Mutating a minibinder against 8-oxo-dGTP diphosphatase

Target sequence: MSDTPRKILLVAACALIDTDGRILLAQRPEGKSLAGLWEFPGGKVEPGETPEETLVRELEEELGIQTKIPCLAPLTFASHSYETFHLLMPLYICRRFEGIPTGREGQAIKWVRSNALRDYPMPPADEPLIPILQDLL

Starting binder sequence: QLDEEEKEIIQFLVRMAKGIIKYNLERGKFTEEFFIDFMKSLRELFKENPEFDPYYYKIKEKFEKLAEEFFKKR

Predicted starting complex, target first:
């Protein structure tokens, strides 16, 4: 282990975009690492899942919304080395979903204009995604 | 030699890269500059995980062929 590369953590994340072009952020709750930081909804890819399947599952679990794989468009990815692991995280966008997002796991959620994304402190891995989303919108 | 977890990571990378390339091509944002920057990001990931390095060149060759086909279809 000491002579092996960092373990790769596979995460899928989604920028939900409403009809006004706002992006949904979720705040990490107390008791988790990086508590208080705002992030794009998503989660760890489980064995045997595609990242799109992960997002369909996680968006329902975390926010209570339903979407379909064709509604998830892979825009870019984040790649970031932490002390003990390397994060690899495709960022999808989703403009079509059913339901009203609610923070079902105790997280605060906020619809944020793209030009205000930098007002919300985010993990280091997520920050480079901001200008890519701003160019999209 | 890759174990099963490492094979799953490589499959994930290929799926991710194909999807990102396809989507940005379809929306008119896939340029040679974008592709070059995208491949640099993949190279940096593989350098930080050297046991994957032999697969970098297989992935690079595949995506360079796809990019050539897309740009030539203008």
């Amino acid at each position: 282990m000491s002579d092996t590369p960092r373990k790769i953590l596979l995460v899928a994340a989604c920028a939900l975009i409403d009809t006004d072009g706002r992006i949904l952020l979720a705040q990490r709750p107390e008791g988790k690492s990086l508590a208080g930081l705002w992030e794009f909804p998503g989660g760890k890819v489980e064995p045997g899942e595609t990242p799109e399947e992960t997002l369909v599952r996680e968006l329902e679990e975390e926010l209570g919304i339903q979407t379909k794989i064709p509604c998830l468009a892979p825009l870019t990815f984040a790649s970031h080395s932490y002390e003990t692991f390397h994060l690899l995280m495709p960022l999808y966008i989703c403009r079509r979903f059913e339901g009203i997002p609610t923070g079902r796991e105790g997280q605060a959620i906020k619809w944020v204009r793209s030009n205000a994304l930098r007002d919300y402190p985010m993990p280091p891995a997520d920050e480079p995604l901001i200008p890519i989303l701003q160019d999209l919108l | 030699q890759l174990d099963e977890e490492e094979k799953e990571i490589i499959q994930f990378l290929v799926r991710m890269a194909k999807g990102i390339i396809k989507y940005n091509l379809e929306r008119g944002k896939f340029t040679e500059e974008f592709f070059i920057d995208f491949m640099k990001s993949l190279r940096e990931l593989f350098k930080e995980n050297p046991e994957f390095d032999p697969y970098y060149y297989k992935i690079k060759e595949k995506f360079e062929k796809l990019a050539e086909e897309f740009f030539k279809k203008r």

All structures and binding effects described here were computed, and none was measured.

1. The first variant combined I9L and G19A in helix 1 of the binder. Ile9 had rested against the target's Ile8, and Gly19 had grazed its Pro74. The variant ranked worse, so the starting design remained the parent sequence. No reliable bound structure emerged, leaving it unclear whether the reshaped side chain at 9 or the added methyl at 19 was responsible.

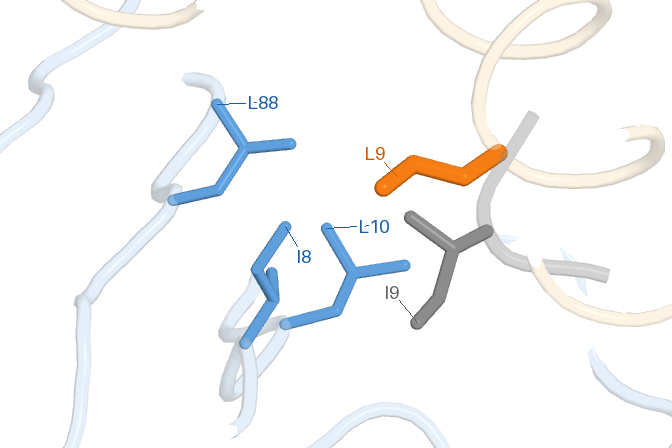
I9L is shown with target Ile8, Leu10 and Leu88, with the old side chain in gray, the new one in orange and target residues in blue. Each close-up shows one of several predicted models, with close polar atoms joined by dashes; the text counts only contacts that most of the models share.

2. R15Y, G19L and N24F all fell in helix 1. Arg15 had touched target Thr50 and formed a salt bridge with Glu52, Gly19 lay by target Pro74, and Asn24 had hydrogen-bonded to the backbone of target Leu75. Computed binding went down sharply, and the variant was dropped. Its placement was too uncertain to read contacts from, but Tyr cannot form a salt bridge and Phe has no side-chain hydrogen-bond donor, so both polar links were probably lost.

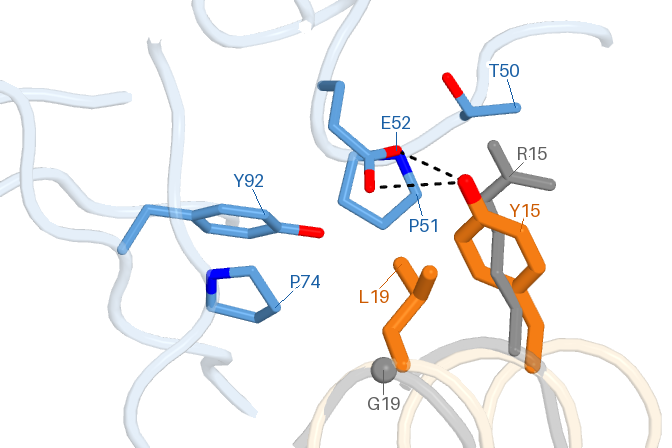
R15Y and G19L are shown near target Thr50, Pro51, Glu52 and Pro74.

3. Helix 1 next received A17G and Y23F. Ala17 had no lasting contact with the target, while Tyr23 lay against its Ala73, Pro74 and Leu75. This variant ranked better and became the parent sequence. Phe23 kept those partners and added target Ile93, although binder Leu45 left target Leu88. A ring without a hydroxyl may suit this nonpolar patch, but a contribution from Gly17, still out of contact, could not be excluded.

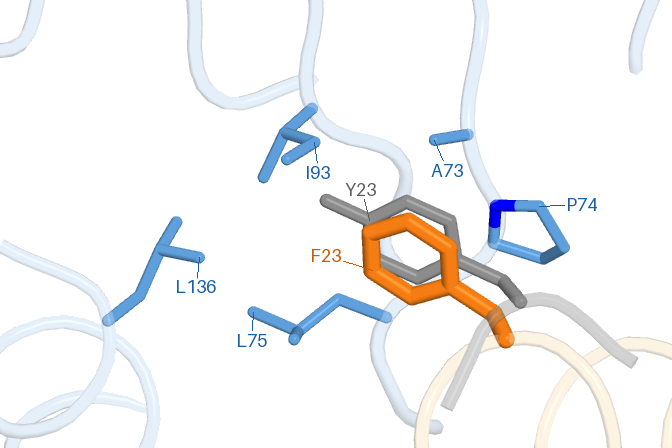
Y23F is shown with target Ala73, Pro74, Leu75 and Ile93.

4. F12L and F23Q replaced aromatic residues in helix 1. Phe12 had covered target Leu10, Pro51, Leu88 and Pro90, and Phe23 the patch from Ala73 to Leu75 and Ile93. The pair was predicted to be severely damaging and was discarded. Leu12 reached only Leu10 and Pro51, and Gln23 merely skimmed its patch. Binder Met16 and Ile20 also left target Phe77, and Asn24 lost its hydrogen bond, suggesting that the rings had helped seat the whole helix.

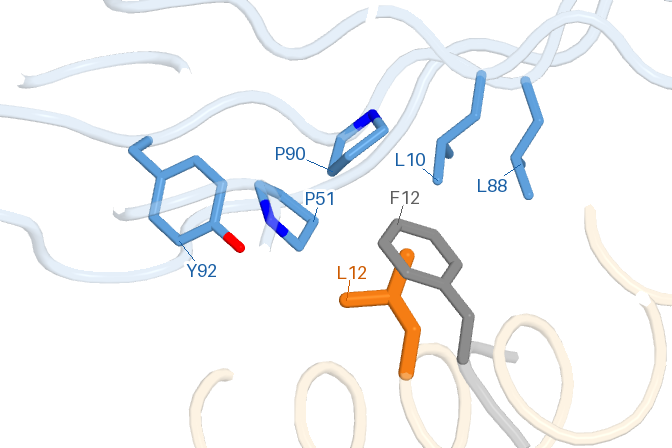
F12L is shown with target Leu10, Pro51, Leu88 and Pro90.

5. F52L was a single mutation in helix 3, where Phe52 had leaned on target Ile8. Computed binding went up, and Leu52 entered the parent sequence. It only brushed Ile8, while binder Leu42 gained contact with target Phe77 and binder Glu51 drew back from target Pro5. The smaller side chain may have let the helices settle differently, since its own contact did not explain the gain.

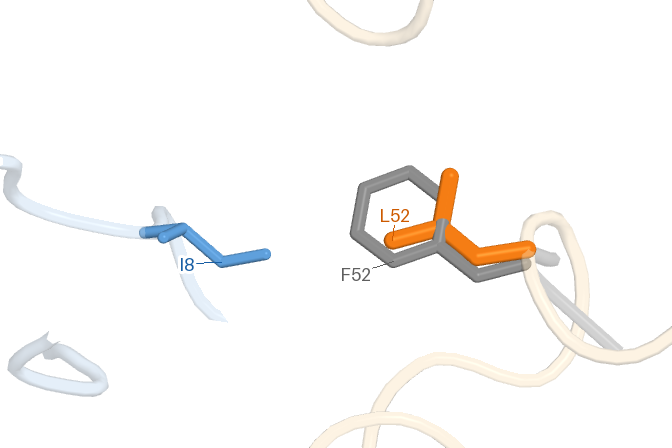
F52L is shown beside target Ile8.

6. M16I in helix 1 was paired with P50K in helix 3. Met16 had spanned target Phe77, Leu88 and Pro90, and Pro50 had no steady partner. The ranking was essentially unchanged, and the parent sequence was kept. Ile16 retained only Pro90, and Lys50 found no partner. New contacts from binder Arg15, Arg27 and Leu45 to target Pro51, Leu136 and Leu88, respectively, may have offset the shorter reach of Ile.

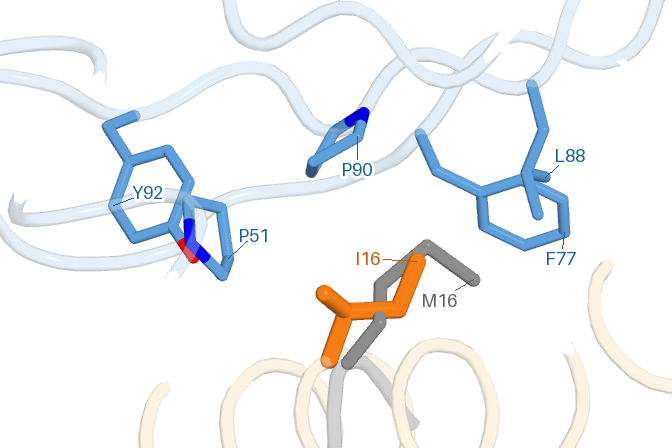
M16I is shown with target Phe77, Leu88 and Pro90.

7. F12L and M16W in helix 1 came with the loop mutation K29T. Phe12 and Met16 had shared target Leu88 and Pro90, and Lys29 had formed a salt bridge with target Asp135. The variant ranked far worse and was set aside. Leu12 again fell short of Leu88 and Pro90, Trp16 touched Phe77 and Pro90 but not Leu88, and Thr29 had no steady contact. Binder Ile20 and Leu42 also left target Phe77. Disturbed hydrophobic packing was a likely cause, though no mutation was isolated.

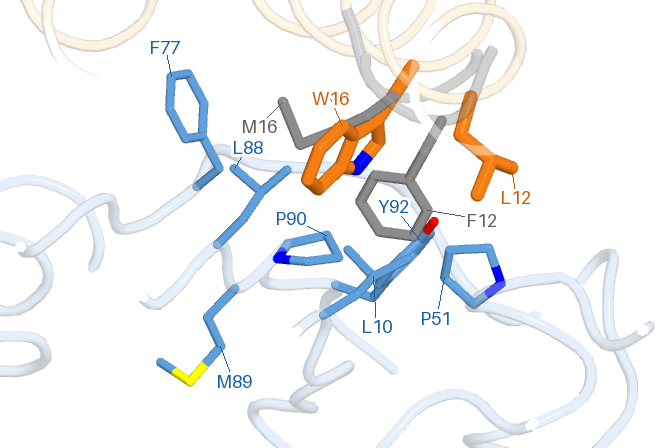
M16W and F12L are shown with target Leu10, Pro51, Phe77, Leu88 and Pro90.

8. This variant carried the loop mutations K29L and N49S, plus Y56F in helix 3. Lys29 had paired with target Asp135, Asn49 had touched target Ile8, and Tyr56 had no regular partner. Computed binding dropped steeply, so none was kept. Leu29 lay against Asp135 and Leu136, Ser49 only grazed Arg6 and Ile8, and Phe56 stayed out of contact. Binder Met16 lost target Leu88 and Ile20 lost Phe77, so the harm may have reached the interface center indirectly.

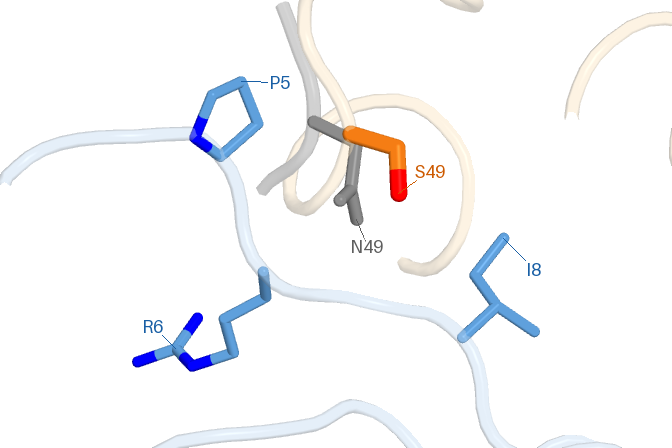
N49S is shown with target Pro5, Arg6 and Ile8.

9. G19T, K29R and L42F altered helix 1, the following loop and helix 2. Gly19 had skimmed target Pro74, Lys29 had paired with Asp135, and Leu42 had touched Phe77. Together they were predicted to be highly damaging, and the parent sequence stood. Thr19 pressed against Pro74, Arg29 traded the salt bridge for contact with Leu136, and Phe42 stayed on Phe77. The contacts gave no clear explanation, though added bulk at 19 or 42 may have crowded the fit.

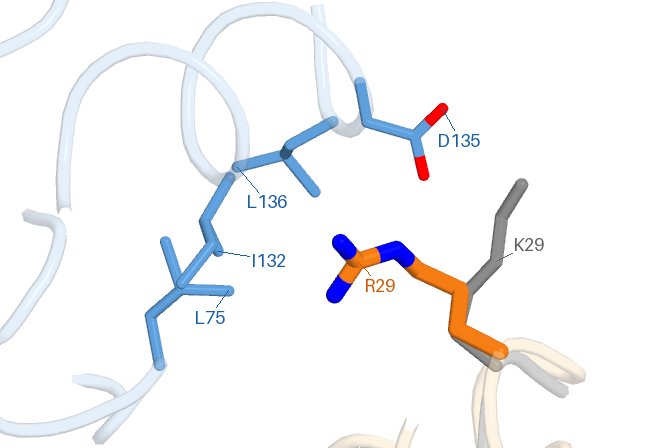
K29R is shown with target Asp135 and Leu136.

10. K29L returned, now with N49R. In the parent sequence these loop positions met target Asp135 and Ile8, respectively. The mutations were predicted to be tolerated, with no real gain, and were not adopted. Leu29 and binder Phe23 touched target Leu136, and Arg49 shifted to target Pro5. The Asp135 salt bridge thus appeared dispensable, which pointed to N49S, Y56F or the combination as the problem in variant 8.

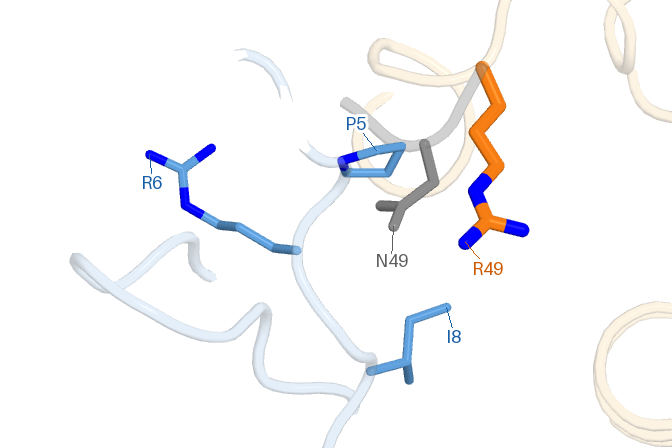
N49R is shown with target Pro5, Arg6 and Ile8.

11. R15Q and M16L in helix 1 were joined by E51A in helix 3. Arg15 had engaged target Thr50 and Glu52, Met16 had covered Phe77, Leu88 and Pro90, and binder Glu51 had brushed target Pro5. The variant ranked worse and was rejected. Gln15 and Ala51 made no lasting contacts, and Leu16 kept only Pro90. Because Ile16 had lost the same partners without a net penalty, the missing Arg15 salt bridge was the likelier cause.

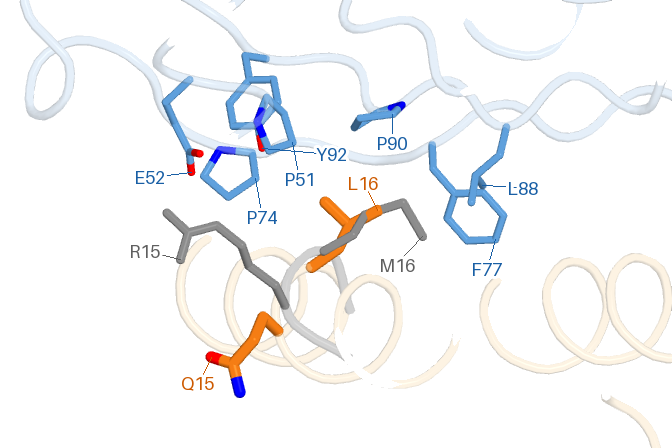
M16L and R15Q are shown with target Glu52, Phe77, Leu88 and Pro90.

12. L42M, L45V and E48A all lay in helix 2. Leu42 had touched target Phe77, and Leu45 target Ile8 and His86. Glu48 had formed a salt bridge with target Arg6 and hydrogen bonds to Ser81 and His86. The set was predicted to be advantageous and was carried into the parent sequence. Met42 stayed on Phe77, Val45 made only light contacts, and Ala48 rested against His86 while its backbone hydrogen-bonded to that of Arg6. Binder Pro50 reached target Pro5, and Asn49 left Ile8. Smaller side chains may have allowed a closer backbone approach, but the credit could not be divided.

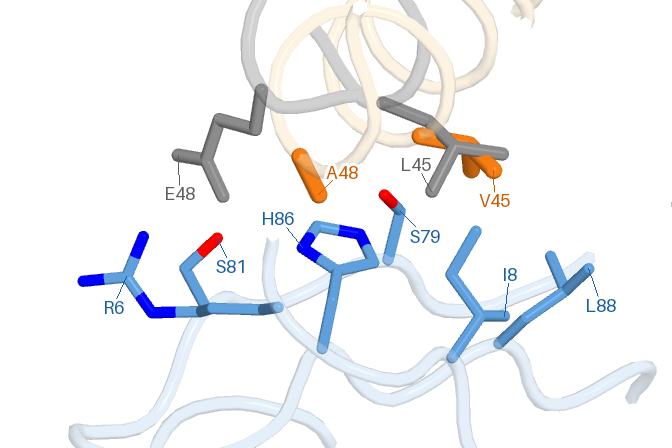
E48A and L45V are shown with target Arg6, Ile8, Ser81 and His86.

13. F12E, M16W and I20Y changed the target-facing side of helix 1. Phe12 and Met16 had covered the surface around target Leu88 and Pro90, and Ile20 had lain along target Pro74 to Phe77. Computed binding fell a long way, and the variant was abandoned. Glu12 touched only Thr50, Trp16 missed Leu88, and Tyr20 lost Pro74. A carboxylate probably suited this hydrophobic surface poorly, and the larger rings may have displaced neighbors, since binder Phe23 left target Ile93 and Met42 left Phe77.

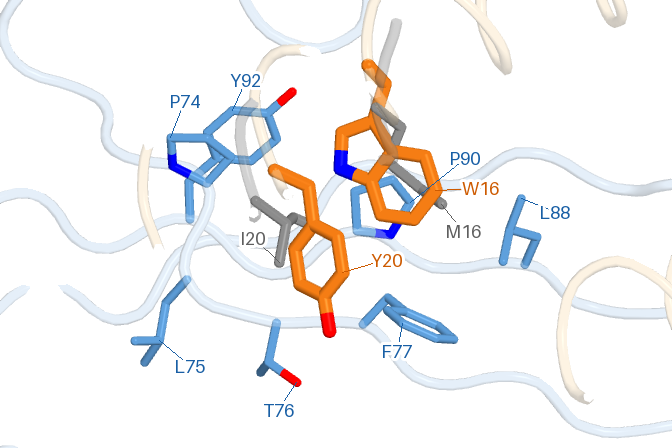
I20Y and M16W are shown with target Pro74 to Phe77, Leu88 and Pro90.

14. M16Q and A48S introduced polar groups into helices 1 and 2. Met16 had contacted target Phe77, Leu88 and Pro90, while Ala48 had met His86 and the Arg6 backbone. The variant ranked much worse and was not retained. Ser48 preserved the contacts of Ala, but Gln16 gave up its hydrophobic partners for a hydrogen bond to target Tyr92. The amide at 16 was therefore the likelier culprit.

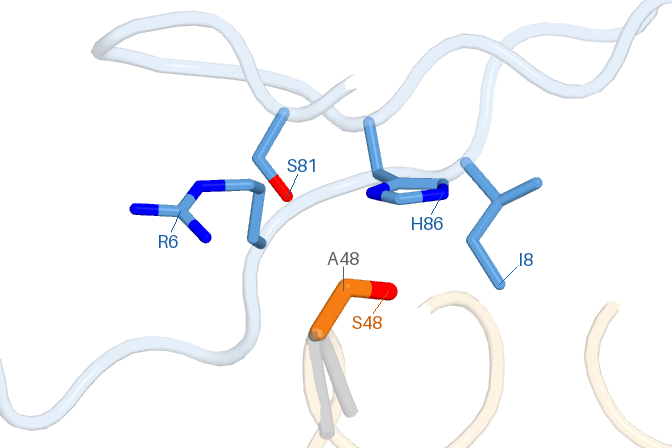
A48S is shown with target Arg6, Ile8, Ser81 and His86.

15. S41G was tested alone in helix 2. Ser41 had touched target Phe77 and shared a backbone hydrogen bond with target Ser79. Computed binding held about level, and the parent sequence kept Ser. Gly41 lost the Phe77 contact but preserved the hydrogen bond, suggesting that the side chain contributed little.

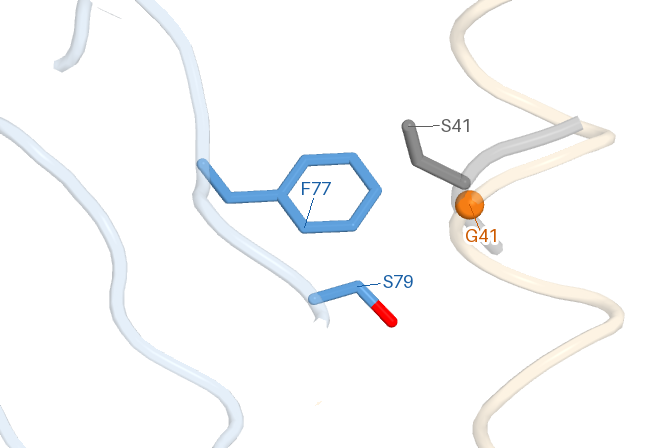
S41G is shown with target Phe77 and Ser79.

16. I20L in helix 1 accompanied F38H and M42K in helix 2. All the original residues had touched target Phe77, and Ile20 also reached Pro74, Leu75 and Thr76. The combination was predicted to be very damaging and was dropped. The binder could not be placed with any certainty. Polar His and charged Lys plausibly broke up the hydrophobic cluster around Phe77, though I20L may also have contributed.

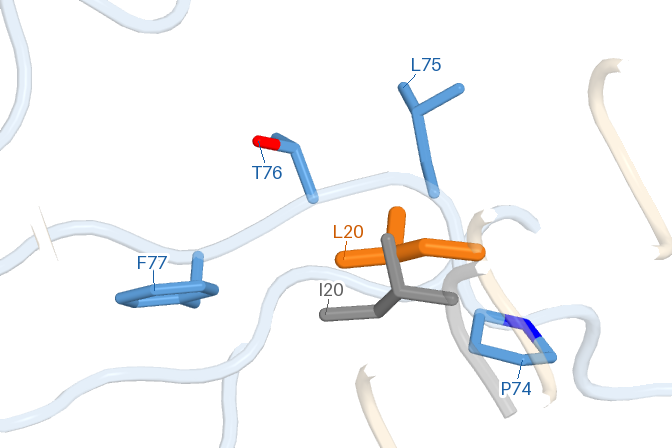
I20L is shown with target Pro74, Leu75, Thr76 and Phe77.

17. L13Y and R15E in helix 1 were combined with S41Q in helix 2. Leu13 had touched target Leu88, Arg15 had engaged Thr50 and Glu52, and Ser41 had met Phe77 and Ser79. The variant ranked far below the parent sequence and was discarded. Tyr13 reached both Leu88 and Phe77, but Glu15 had no steady partner, Gln41 lost the Ser79 hydrogen bond, and binder Met42 left Phe77. Repulsion from target Glu52 and crowding around Phe77 were both plausible causes.

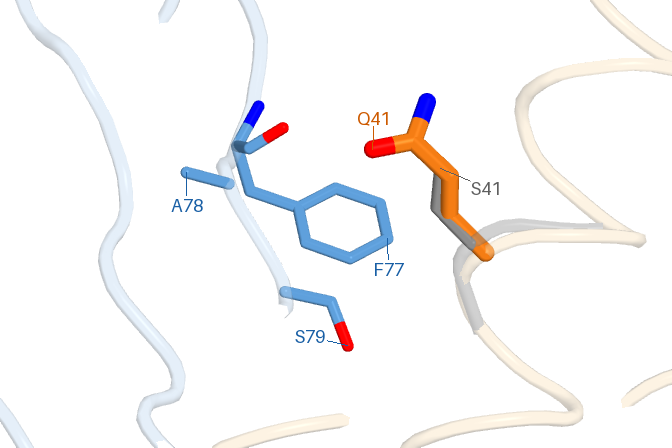
S41Q is shown with target Phe77, Ala78 and Ser79.

The best design was variant 12, which carried A17G, Y23F, L42M, L45V, E48A and F52L. It ranked far better than the starting design, and its interface was predicted with confidence.

Final binder sequence: QLDEEEKEIIQFLVRMGKGIIKFNLERGKFTEEFFIDFMKSMREVFKANPELDPYYYKIKEKFEKLAEEFFKKR

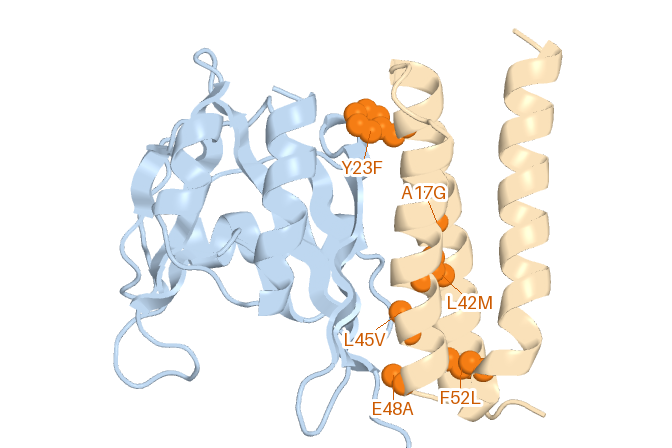
The final complex is shown with the target in pale blue, the binder in pale orange and side chains that differ from the start as orange spheres.

For this target, the predictions favored a hydrophobic face on binder helix 1. Phe12 covered target Leu10, Pro51, Leu88 and Pro90, supported by Ile9 on Ile8 and Leu13 on Leu88. Position 16 preferred an aliphatic side chain, with Met reaching furthest and Ile tolerated in one pairing. Ile20, Phe38 and Met42 surrounded target Phe77, and Phe23 suited the patch of Ala73, Leu75 and Ile93.

Among polar contacts, the predictions favored keeping Arg15 opposite target Glu52 and Asn24 on the Leu75 backbone, while the Lys29 salt bridge appeared optional. Small residues at binder positions 41, 45 and 48 went with backbone hydrogen bonds to target Ser79 and Arg6, and Leu ranked above Phe at 52. The changes to avoid were a smaller or charged residue at 12, Trp or Gln at 16, loss of the positive charge at 15, anything larger than Gly at 19, and polar replacements for the hydrophobic residues around target Phe77. Each was seen only alongside other mutations, so these cautions remain inferences.